The target is CtsX, a transformation system membrane protein from Campylobacter; the sequence may be only one domain of it.

Target sequence: MKIIYFKLLLCLSFMQAIDIENSTYDTALFYEKFILQPNYENALNLAKYFYQNKAYEEAIYWAIEANDFDLEQKEAWLIFINAKLKQGKYEHALKAKNEYEKLLGIDLE

Starting antibody Fv, VH then VL: VH: QVQLVQSGAEVKKPGSSVKVSCKASGYTGSPNKFNWVRQAPGQGLEWIGQIYTVFGDTNYNAKFQGRVTITVDKSTTTAYMELSSLRSEDTAVYFCAGLRRPSSDPYRDYWGQGTTVTVSS VL: DIQMTQSPSSLSASVGDRVTITCKASQDVFFGLAWYQQKPGKAPKFLIYYANRTAWGVPDRFSGSGSGTDFTLTISSLQPEDFATYFCQQRVFPTHTFGQGTKLEIK

In silico complex, binder last:
């Protein structure tokens, strides 16, 4: 238990250096952009918006949608992980962190 | 040509559990998401939950939270829905559904044939 | 919870009629609204996604409109095979909520 939380806190320290900017865009505008051009960036912007507004289940949903467009880009993984942490779902966050490190470790090694 | 084939009908007693399977076949990749939907006799559609196969991450309708478990076996491309503590109100046809990726041609759902679960004394 | 309310719950129409069915969401679902057709004893069939885009293989007589909380499915010239129950569903939020359905019957 404590070893798992310590590793997760170290991962959180690394990944929380990535700034998730507060968006001033209306949700309707972001959703319209996604519908007109379904892609990673437009799905990610919905995930960011929901995360900033503490709508963590919605943020996770749209982070997953972004992952369907590009599994390797880090921002959607970070939103998923941080939203799970905010929900107190530490084992789920750790599982996602481990999957992402596996992806990075294969590429780095 | 994606096909979803579900397990056969089941008759269960109250308090027991049921596990319905949904096997995807007919294409080179598995669906990234499986949805489960049920329909009681003469009633509308009720969404039960979804699994995202990459992580095994699930979302459940709050009505079923604590009684439902959705899983996937990626090696056989088979999703499972297990509903415990069955009641007569759980008598329904249970459907699985897959979704094509958003970036493909016009969106296309594909549905299993349905599995009738009857809960009676 | 997001509630989806369809209107009417049933209607009767003749072949060739123009039919409209409405769906109202209890909160903003933007364009994330889908429509399904279901015939007795069959699985639902996807008709419309993103409020107004036609799914694969769906005839041109089916169209969707609306955004936000108010949505409409239109069948421009009713055919014999269109007598079915129609459902709306919001797909913006993690809980995918269905409307209660609209039964379209032959007059």
């Amino acid at each position: 238990m404590k070893i798992i939380y310590f590793k997760l806190l170290l991962c959180l320290s690394f990944m929380q250096a990535i700034d998730i900017e507060n968006s001033t865009y209306d949700t309707a505008l972001f959703y319209e952009k996604f519908i007109l051009q379904p892609n990673y960036e437009n799905a990610l912007n919905l995930a960011k918006y929901f995360y900033q507004n503490k709508a963590y289940e919605e943020a996770i949903y749209w982070a997953i949608e972004a992952n369907d467009f590009d599994l390797e880009q880090k921002e959607a993984w970070l939103i998923f992980i941080n939203a799970k942490l905010k929900q107190g779902k530490y084992e789920h966050a750790l599982k996602a962190k481990n999957e992402y490190e596996k992806l990075l470790g294969i590429d780095l090694e | 040509q994606v096909q979803l084939v579900q397990s056969g009908a089941e008759v269960k007693k109250p308090g027991s559990s049921v596990k319905v399977s949904c096997k995807a076949s007919g294409y080179t990749g598995s669906p990234n998401k499986f949805n489960w939907v049920r329909q009681a006799p003469g009633q509308g559609l009720e969404w039960i939950g979804q699994i995202y196969t990459v992580f095994g991450d699930t979302n459940y309708n709050a009505k079923f939270q604590g009684r439902v478990t959705i899983t996937v076996d990626k090696s056989t491309t088979t999703a499972y829905m297990e509903l415990s503590s069955l009641r007569s109100e759980d008598t329904a046809v249970y459907f699985c559904a897959g979704l094509r990726r958003p970036s493909s041609d016009p969106y296309r759902d594909y549905w299993g044939q349905g599995t009738t679960v009857t809960v009676s004394s | 919870d997001i509630q989806m309310t369809q209107s009417p719950s049933s209607l009767s129409a003749s072949v060739g009629d123009r039919v409209t069915i409405t769906c109202k969401a209890s909160q903003d679902v933007f364009f994330g609204l889908a429509w399904y057709q279901q015939k007795p004893g069959k699985a639902p069939k996807f008709l419309i996604y993103y409020a107004n885009r036609t799914a694969w293989g769906v005839p041109d007589r089916f169209s969707g409109s609306g955004s936000g909380t108010d949505f409409t499915l239109t069948i421009s010239s009713l055919q014999p095979e269109d007598f079915a129950t129609y459902f709306c569903q919001q797909r913006v939020f993690p809980t995918h909520t269905f409307g209660q359905g609209t039964k379209l019957e032959i007059k």

Nothing here was measured: the structures are modelled, and the effect of each sequence change is inferred from how a structure prediction model rates the resulting interface. Numbering is sequential along each chain.

Step 1 is VH Tyr52→Val. Tyr52 sits in CDR-H2 and rests against target Ile64. Predicted call: no difference, so the parent sequence stays. Val52 still touches Ile64, and neighbouring VH Phe55 now reaches Ile64 and Asn67 while losing its backbone hydrogen bond to Lys95. Probably a small greasy side chain is enough to cover Ile64 here.

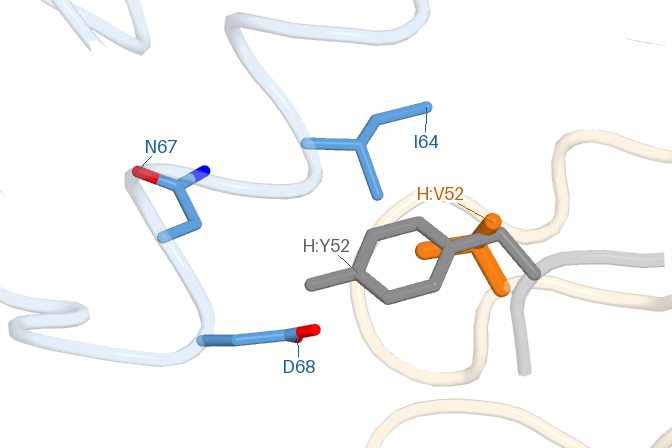
VH Tyr52→Val in close-up, with the old side chain gray, the new one orange, and target Ile64, Asn67 and Asp68 blue. Dashes in these pictures mark polar contacts in a single prediction; the description keeps to bonds found in a majority of the models.

Step 2 pairs VH Tyr52→Asn + VL Phe30→Tyr. Tyr52 touches Ile64 as before; Phe30, in CDR-L1, lies on target Thr27, Ala28 and Tyr31. Following this pair, the target is predicted to be bound about as well as by the parent sequence, which is kept. Both new residues hold the old contacts. Tyr30 stays aromatic, which likely explains why it fits the same patch.

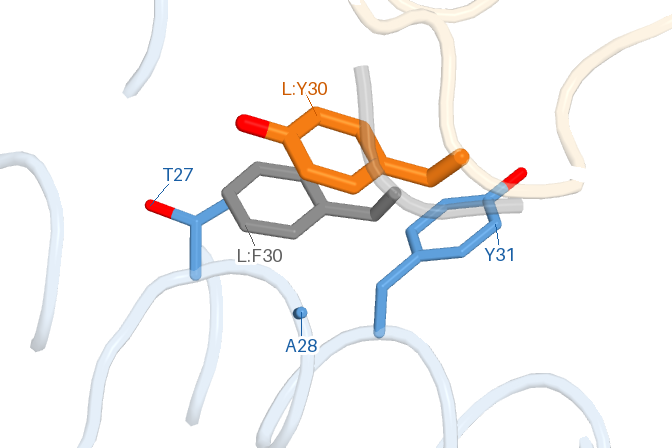
VL Phe30→Tyr in close-up, with target Thr27, Ala28 and Tyr31.

Step 3 is VH Ser103→Ile + VL Tyr50→Phe. Ser103, in CDR-H3, has no steady target contact; Tyr50, in CDR-L2, covers Phe34 and Ile35. Predicted binding under this pair is preserved, no more, and the parent stays. Ile103 still finds nothing to hold, while Phe50 keeps both contacts and adds Pro38. The ring seems to do most of the work at VL 50, with the hydroxyl dispensable in this context.

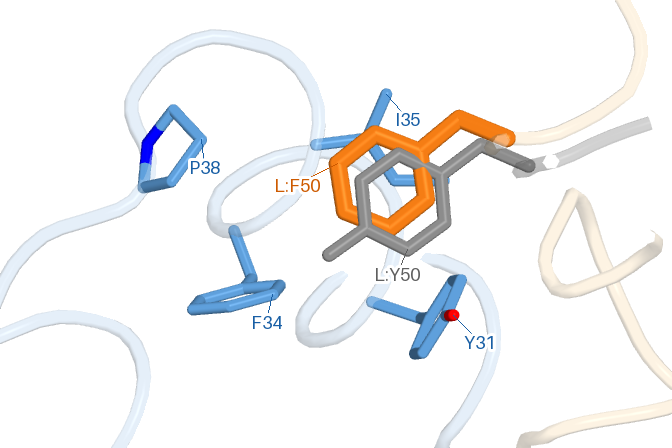
VL Tyr50→Phe in close-up, with target Tyr31, Phe34, Ile35 and Pro38.

Step 4 is VH Asp57→Thr + VL Phe31→Tyr. Asp57, in CDR-H2, forms a salt bridge with target Lys84 and touches Phe80. Phe31, in CDR-L1, packs against Tyr31, Glu32 and Ile35. If this pair is engineered in, the target is expected to find the binder a looser partner, so the parent stays. The model doesn't settle on a placement, so there are no new contacts to read. Losing the negative charge opposite Lys84 is a plausible cause, but the VL swap can't be cleared.

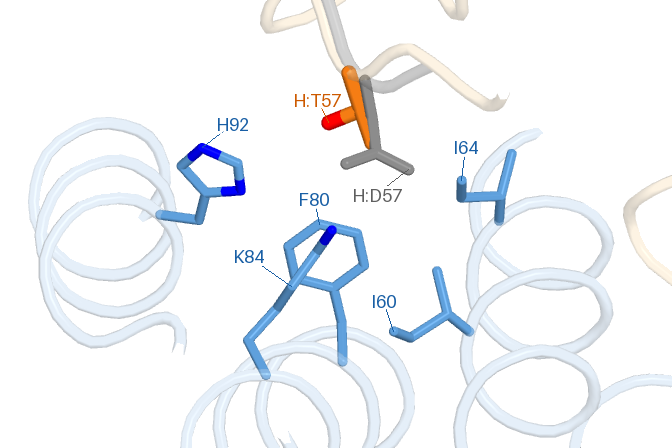
VH Asp57→Thr in close-up, with target Ile60, Ile64, Phe80, Lys84 and His92.

Step 5 is VH Asp57→Asn + VL Arg53→Met. Asp57 has the same Lys84 and Phe80 contacts; Arg53, in CDR-L2, uses its side chain to hydrogen-bond the backbone of target Ile35. Re: this pair on this binder — predicted to bind the target much more loosely, and it is dropped. Again the modelled pose is too uncertain to interpret. Asn is close to Asp in size but uncharged, and Met can't replace Arg's hydrogen bond; either loss could matter.

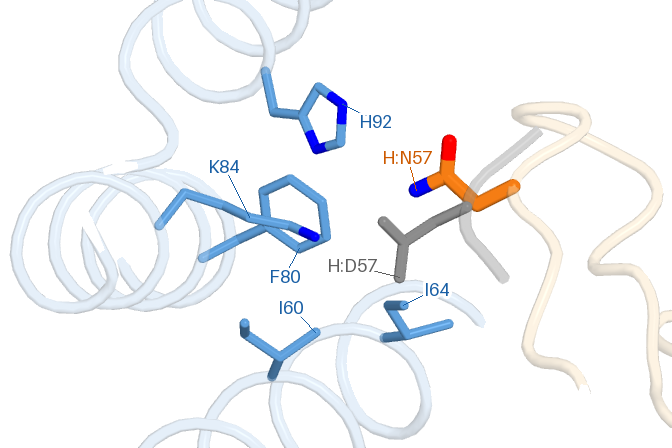
VH Asp57→Asn in close-up, with target Ile60, Ile64, Phe80, Lys84 and His92.

Step 6 is VH Pro102→Gly, in CDR-H3, where Pro102 makes no steady contact with the target. Computationally, the binder carrying it binds comparably to the parent sequence, which remains the base. Gly102 makes no steady contact either, so the flat result is unsurprising: the side chain removed wasn't holding anything.

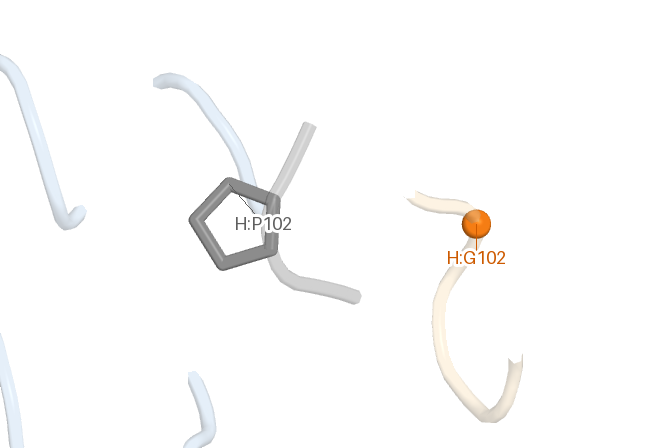
VH Pro102→Gly, with the old binder laid onto the new pose and no target residue close enough to be drawn.

Step 7 is VL Phe30→Gly + VL Tyr50→Phe. Phe30 covers Thr27, Ala28 and Tyr31; Tyr50 covers Phe34 and Ile35. Predicted call: worse, parent kept. No dependable placement comes out, so the new contacts are unknown. Since Tyr50→Phe was tolerated alongside a different partner in step 3, suspicion falls on Gly30, which has no side chain to cover that patch. That is still an inference, not an isolated test.

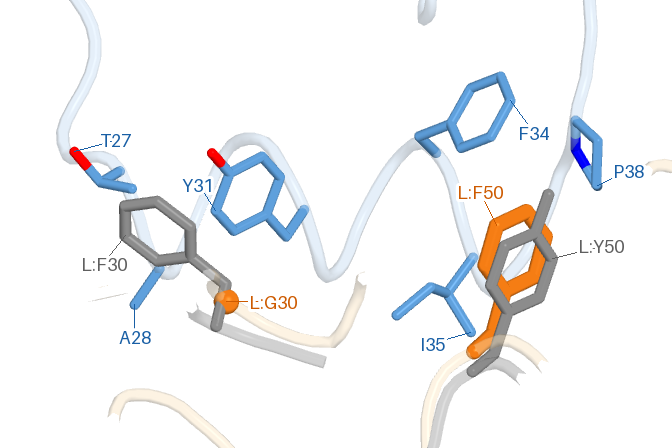
VL Phe30→Gly and Tyr50→Phe in close-up, with target Thr27, Ala28, Tyr31, Phe34, Ile35 and Pro38.

Step 8 is VH Phe55→Tyr + VL Pro94→Ile. Phe55, in CDR-H2, sits against target Trp77 and Phe80, and its backbone hydrogen-bonds Lys95. Pro94, in CDR-L3, touches Glu57 and Glu58. Following this pair, the target is predicted to be bound worse than by the parent sequence, so neither swap is carried forward. The model gives no trustworthy new pose. Tyr's extra hydroxyl may be unwelcome in a greasy aromatic site, but Ile94 could equally be to blame.

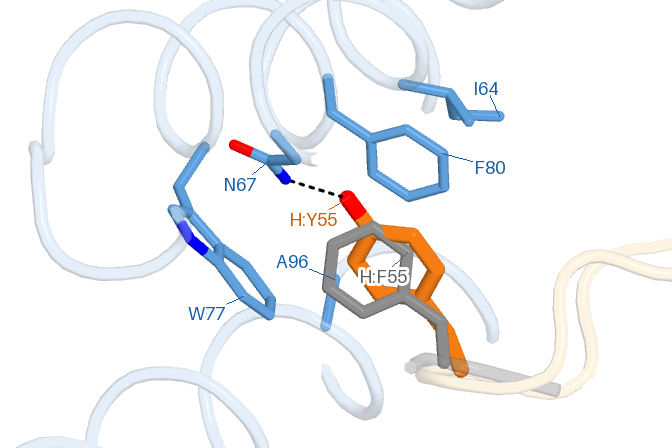
VH Phe55→Tyr in close-up, with target Ile64, Asn67, Trp77, Phe80 and Ala96.

Step 9 is VH Gly56→Leu + VL Arg91→Ser. Gly56, in CDR-H2, has no steady contact; Arg91, in CDR-L3, hydrogen-bonds target Tyr61 through its backbone. Predicted binding with this pair is greatly improved, and both swaps join the parent sequence. Leu56 gains no steady contact, and Ser91 keeps the backbone bond. Nearby, VH Tyr52 now touches Asn67 and Asp68 and hydrogen-bonds Asp68's backbone, while VH Lys33 loses its salt bridge to Asp68 and Phe55 its backbone bond to Lys95. Those mixed changes don't fully explain so large a gain, or say which swap earned it.

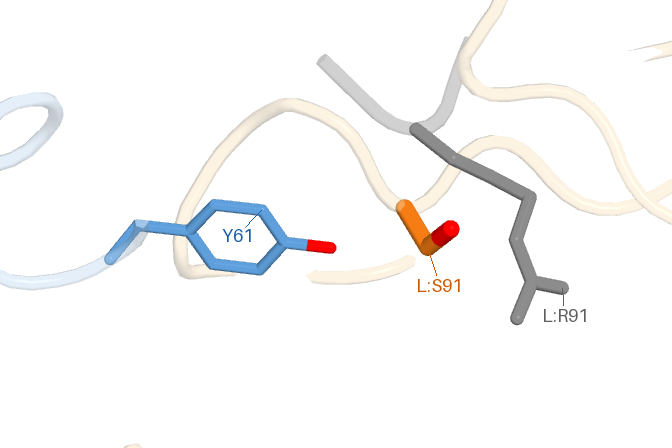
VL Arg91→Ser in close-up, with target Tyr61.

Step 10 is VL Phe30→Lys, alone. Phe30 still covers Thr27, Ala28 and Tyr31. If it is engineered in, the target is expected to find the binder a tighter partner, and Lys30 is carried forward. Oddly, Lys30 touches only Tyr31, and Ser91's bond to Tyr61 and Val92's contact with Tyr31 vanish too. The contact list doesn't account for the gain; perhaps a long, charged chain is more at ease than Phe at a partly water-exposed edge.

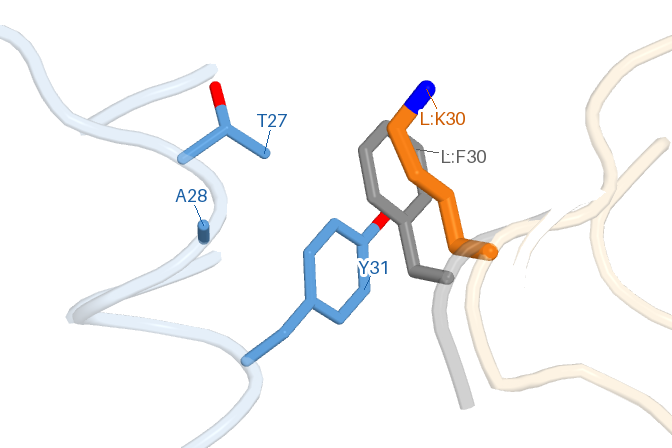
VL Phe30→Lys in close-up, with target Thr27, Ala28 and Tyr31.

Step 11 is VH Asp57→Asn + VL Arg53→Val. In the current parent, Asp57 bridges to Lys84 and touches Ile64 and Phe80, while Arg53 hydrogen-bonds Ile35's backbone and touches Pro38. Re: this pair on this binder — predicted to bind far more loosely, so the parent stands. The new arrangement can't be read with confidence. As in step 5, a charge opposite Lys84 and a polar side chain at VL 53 disappear together, so the blame stays shared.

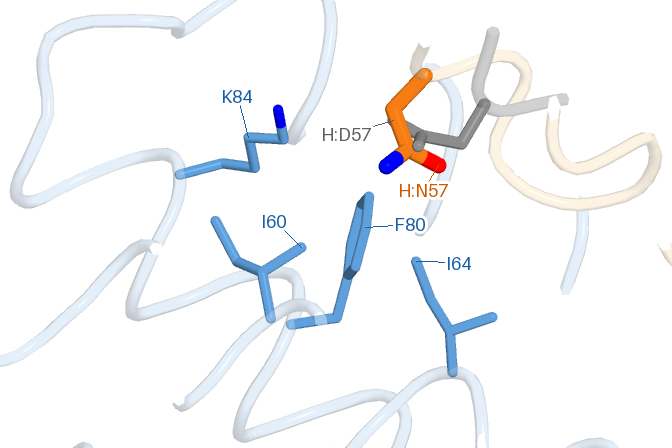
VH Asp57→Asn in close-up, with target Ile60, Ile64, Phe80 and Lys84.

Step 12 is VH Lys33→Ser + VH Leu56→Asn. Lys33, in CDR-H1, has a salt bridge with target Glu65; Leu56 now touches Glu99. Computationally, this binder compares very unfavorably with the parent sequence, which is retained. Ser33 has no steady contact, Asn56 still touches Glu99, and Tyr52 loses Asp68. Losing the positive charge facing Glu65 is the likeliest reason, though the two swaps weren't separated.

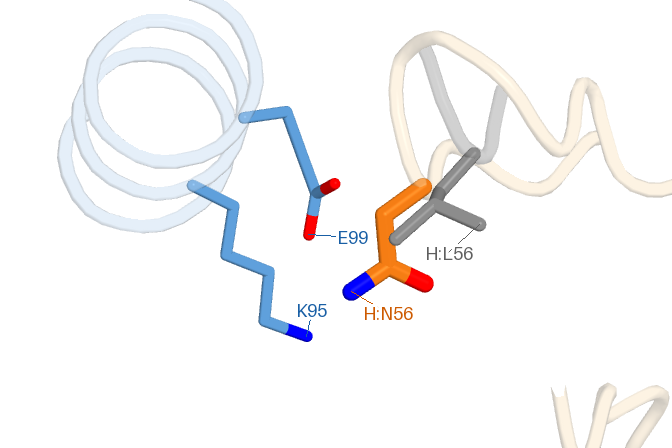
VH Leu56→Asn in close-up, with target Lys95 and Glu99.

Step 13 is VL Gly32→Leu + VL Pro94→Asn. Gly32, in CDR-L1, has no steady contact; Pro94 only grazes Glu57. Predicted call: better, and both swaps are kept. Leu32 now covers Tyr61 and Trp62, neighbouring VL Phe31 reaches Phe34 and Trp62, and Asn94 makes only marginal contact with Glu57 and Tyr61. The added greasy surface at 32 probably helps, but Asn94 came along with it.

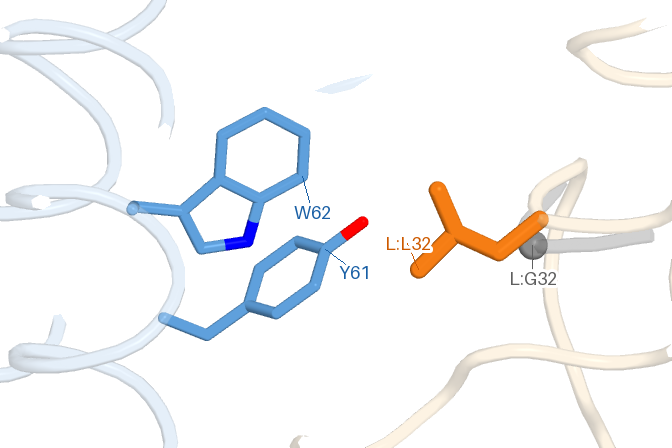
VL Gly32→Leu in close-up, with target Tyr61 and Trp62.

Step 14 is VH Leu56→His + VH Asp57→Ser. Leu56 touches Glu99; Asp57 holds Lys84, Ile64 and Phe80. Following this pair, the target is predicted to be bound worse than by the parent sequence, which stays. His56 touches Lys95 and Glu99, but Ser57 keeps only Phe80. Lys33 regains Asp68 while VH Asn32 loses its hydrogen bond there. The missing Lys84 salt bridge is the obvious suspect.

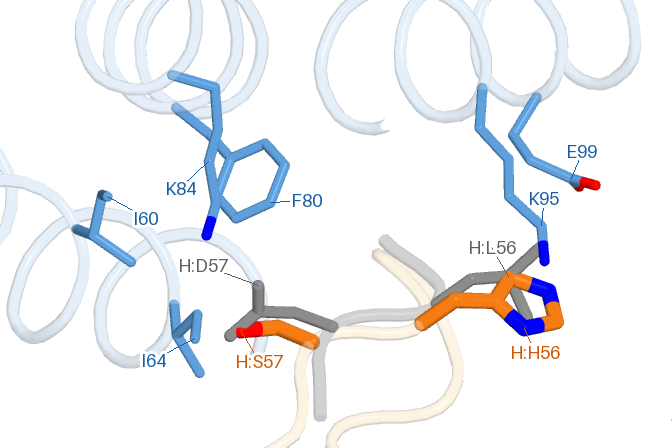
VH Leu56→His and Asp57→Ser in close-up, with target Ile60, Ile64, Phe80, Lys84, Lys95 and Glu99.

Step 15 is VH Asp57→Glu + VL Phe93→Glu. Asp57 has its usual Lys84, Ile64 and Phe80 contacts; Phe93, in CDR-L3, lies on Glu58. Predicted binding is preserved but not improved, so the parent stays. Glu57 keeps the salt bridge and adds Ile60, consistent with charge being what counts there. Glu93 puts a like charge near Glu58, which may offset any benefit.

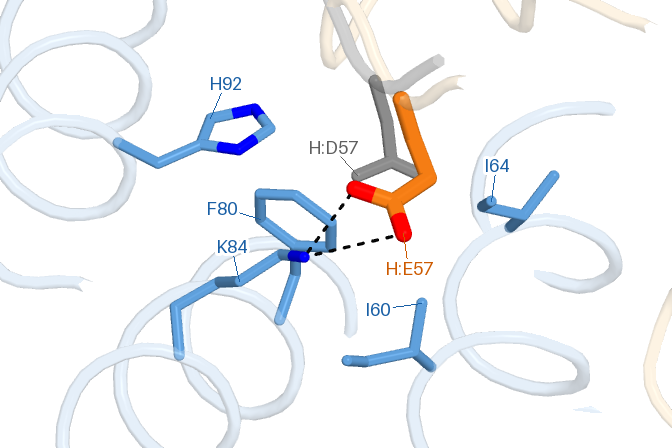
VH Asp57→Glu in close-up, with target Ile60, Ile64, Phe80, Lys84 and His92.

The overall best is therefore the parent after step 13, carrying VH Gly56→Leu and VL Phe30→Lys, Gly32→Leu, Arg91→Ser and Pro94→Asn. It is predicted to bind far better than the start.

Final sequence, VH then VL: VH: QVQLVQSGAEVKKPGSSVKVSCKASGYTGSPNKFNWVRQAPGQGLEWIGQIYTVFLDTNYNAKFQGRVTITVDKSTTTAYMELSSLRSEDTAVYFCAGLRRPSSDPYRDYWGQGTTVTVSS VL: DIQMTQSPSSLSASVGDRVTITCKASQDVKFLLAWYQQKPGKAPKFLIYYANRTAWGVPDRFSGSGSGTDFTLTISSLQPEDFATYFCQQSVFNTHTFGQGTKLEIK

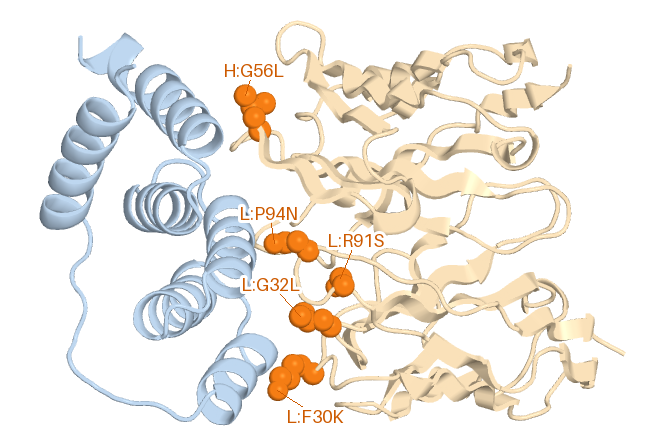
The whole final complex, target pale blue and binder pale orange, with the side chains that differ from the start as orange spheres.

So what does this target want? The predictions favor an acid at VH 57 facing Lys84: Glu was tolerated, while every pair that put Thr, Asn or Ser there fell short. They also favor a positive charge at VH 33 for Glu65, and Arg at VL 53, whose side chain holds Ile35's backbone; both were only tested alongside other swaps. Keep Phe at VH 55 against Trp77 and Phe80, and an aromatic ring at VL 50 over Phe34 and Ile35. At VL 30, Lys is the best seen, Tyr matches Phe, and Gly looks risky. A greasy residue at VL 32 suits Tyr61 and Trp62. Leu at VH 56 came with a large predicted gain, but shared it with Ser at VL 91. VH 102 and 103 look permissive, and VH 52 tolerated Val and Asn in the original background, though Tyr52 makes more contacts in the final one. Above all, avoid stripping charge from VH 57 or VH 33, and don't expect a contact count alone to predict the winner.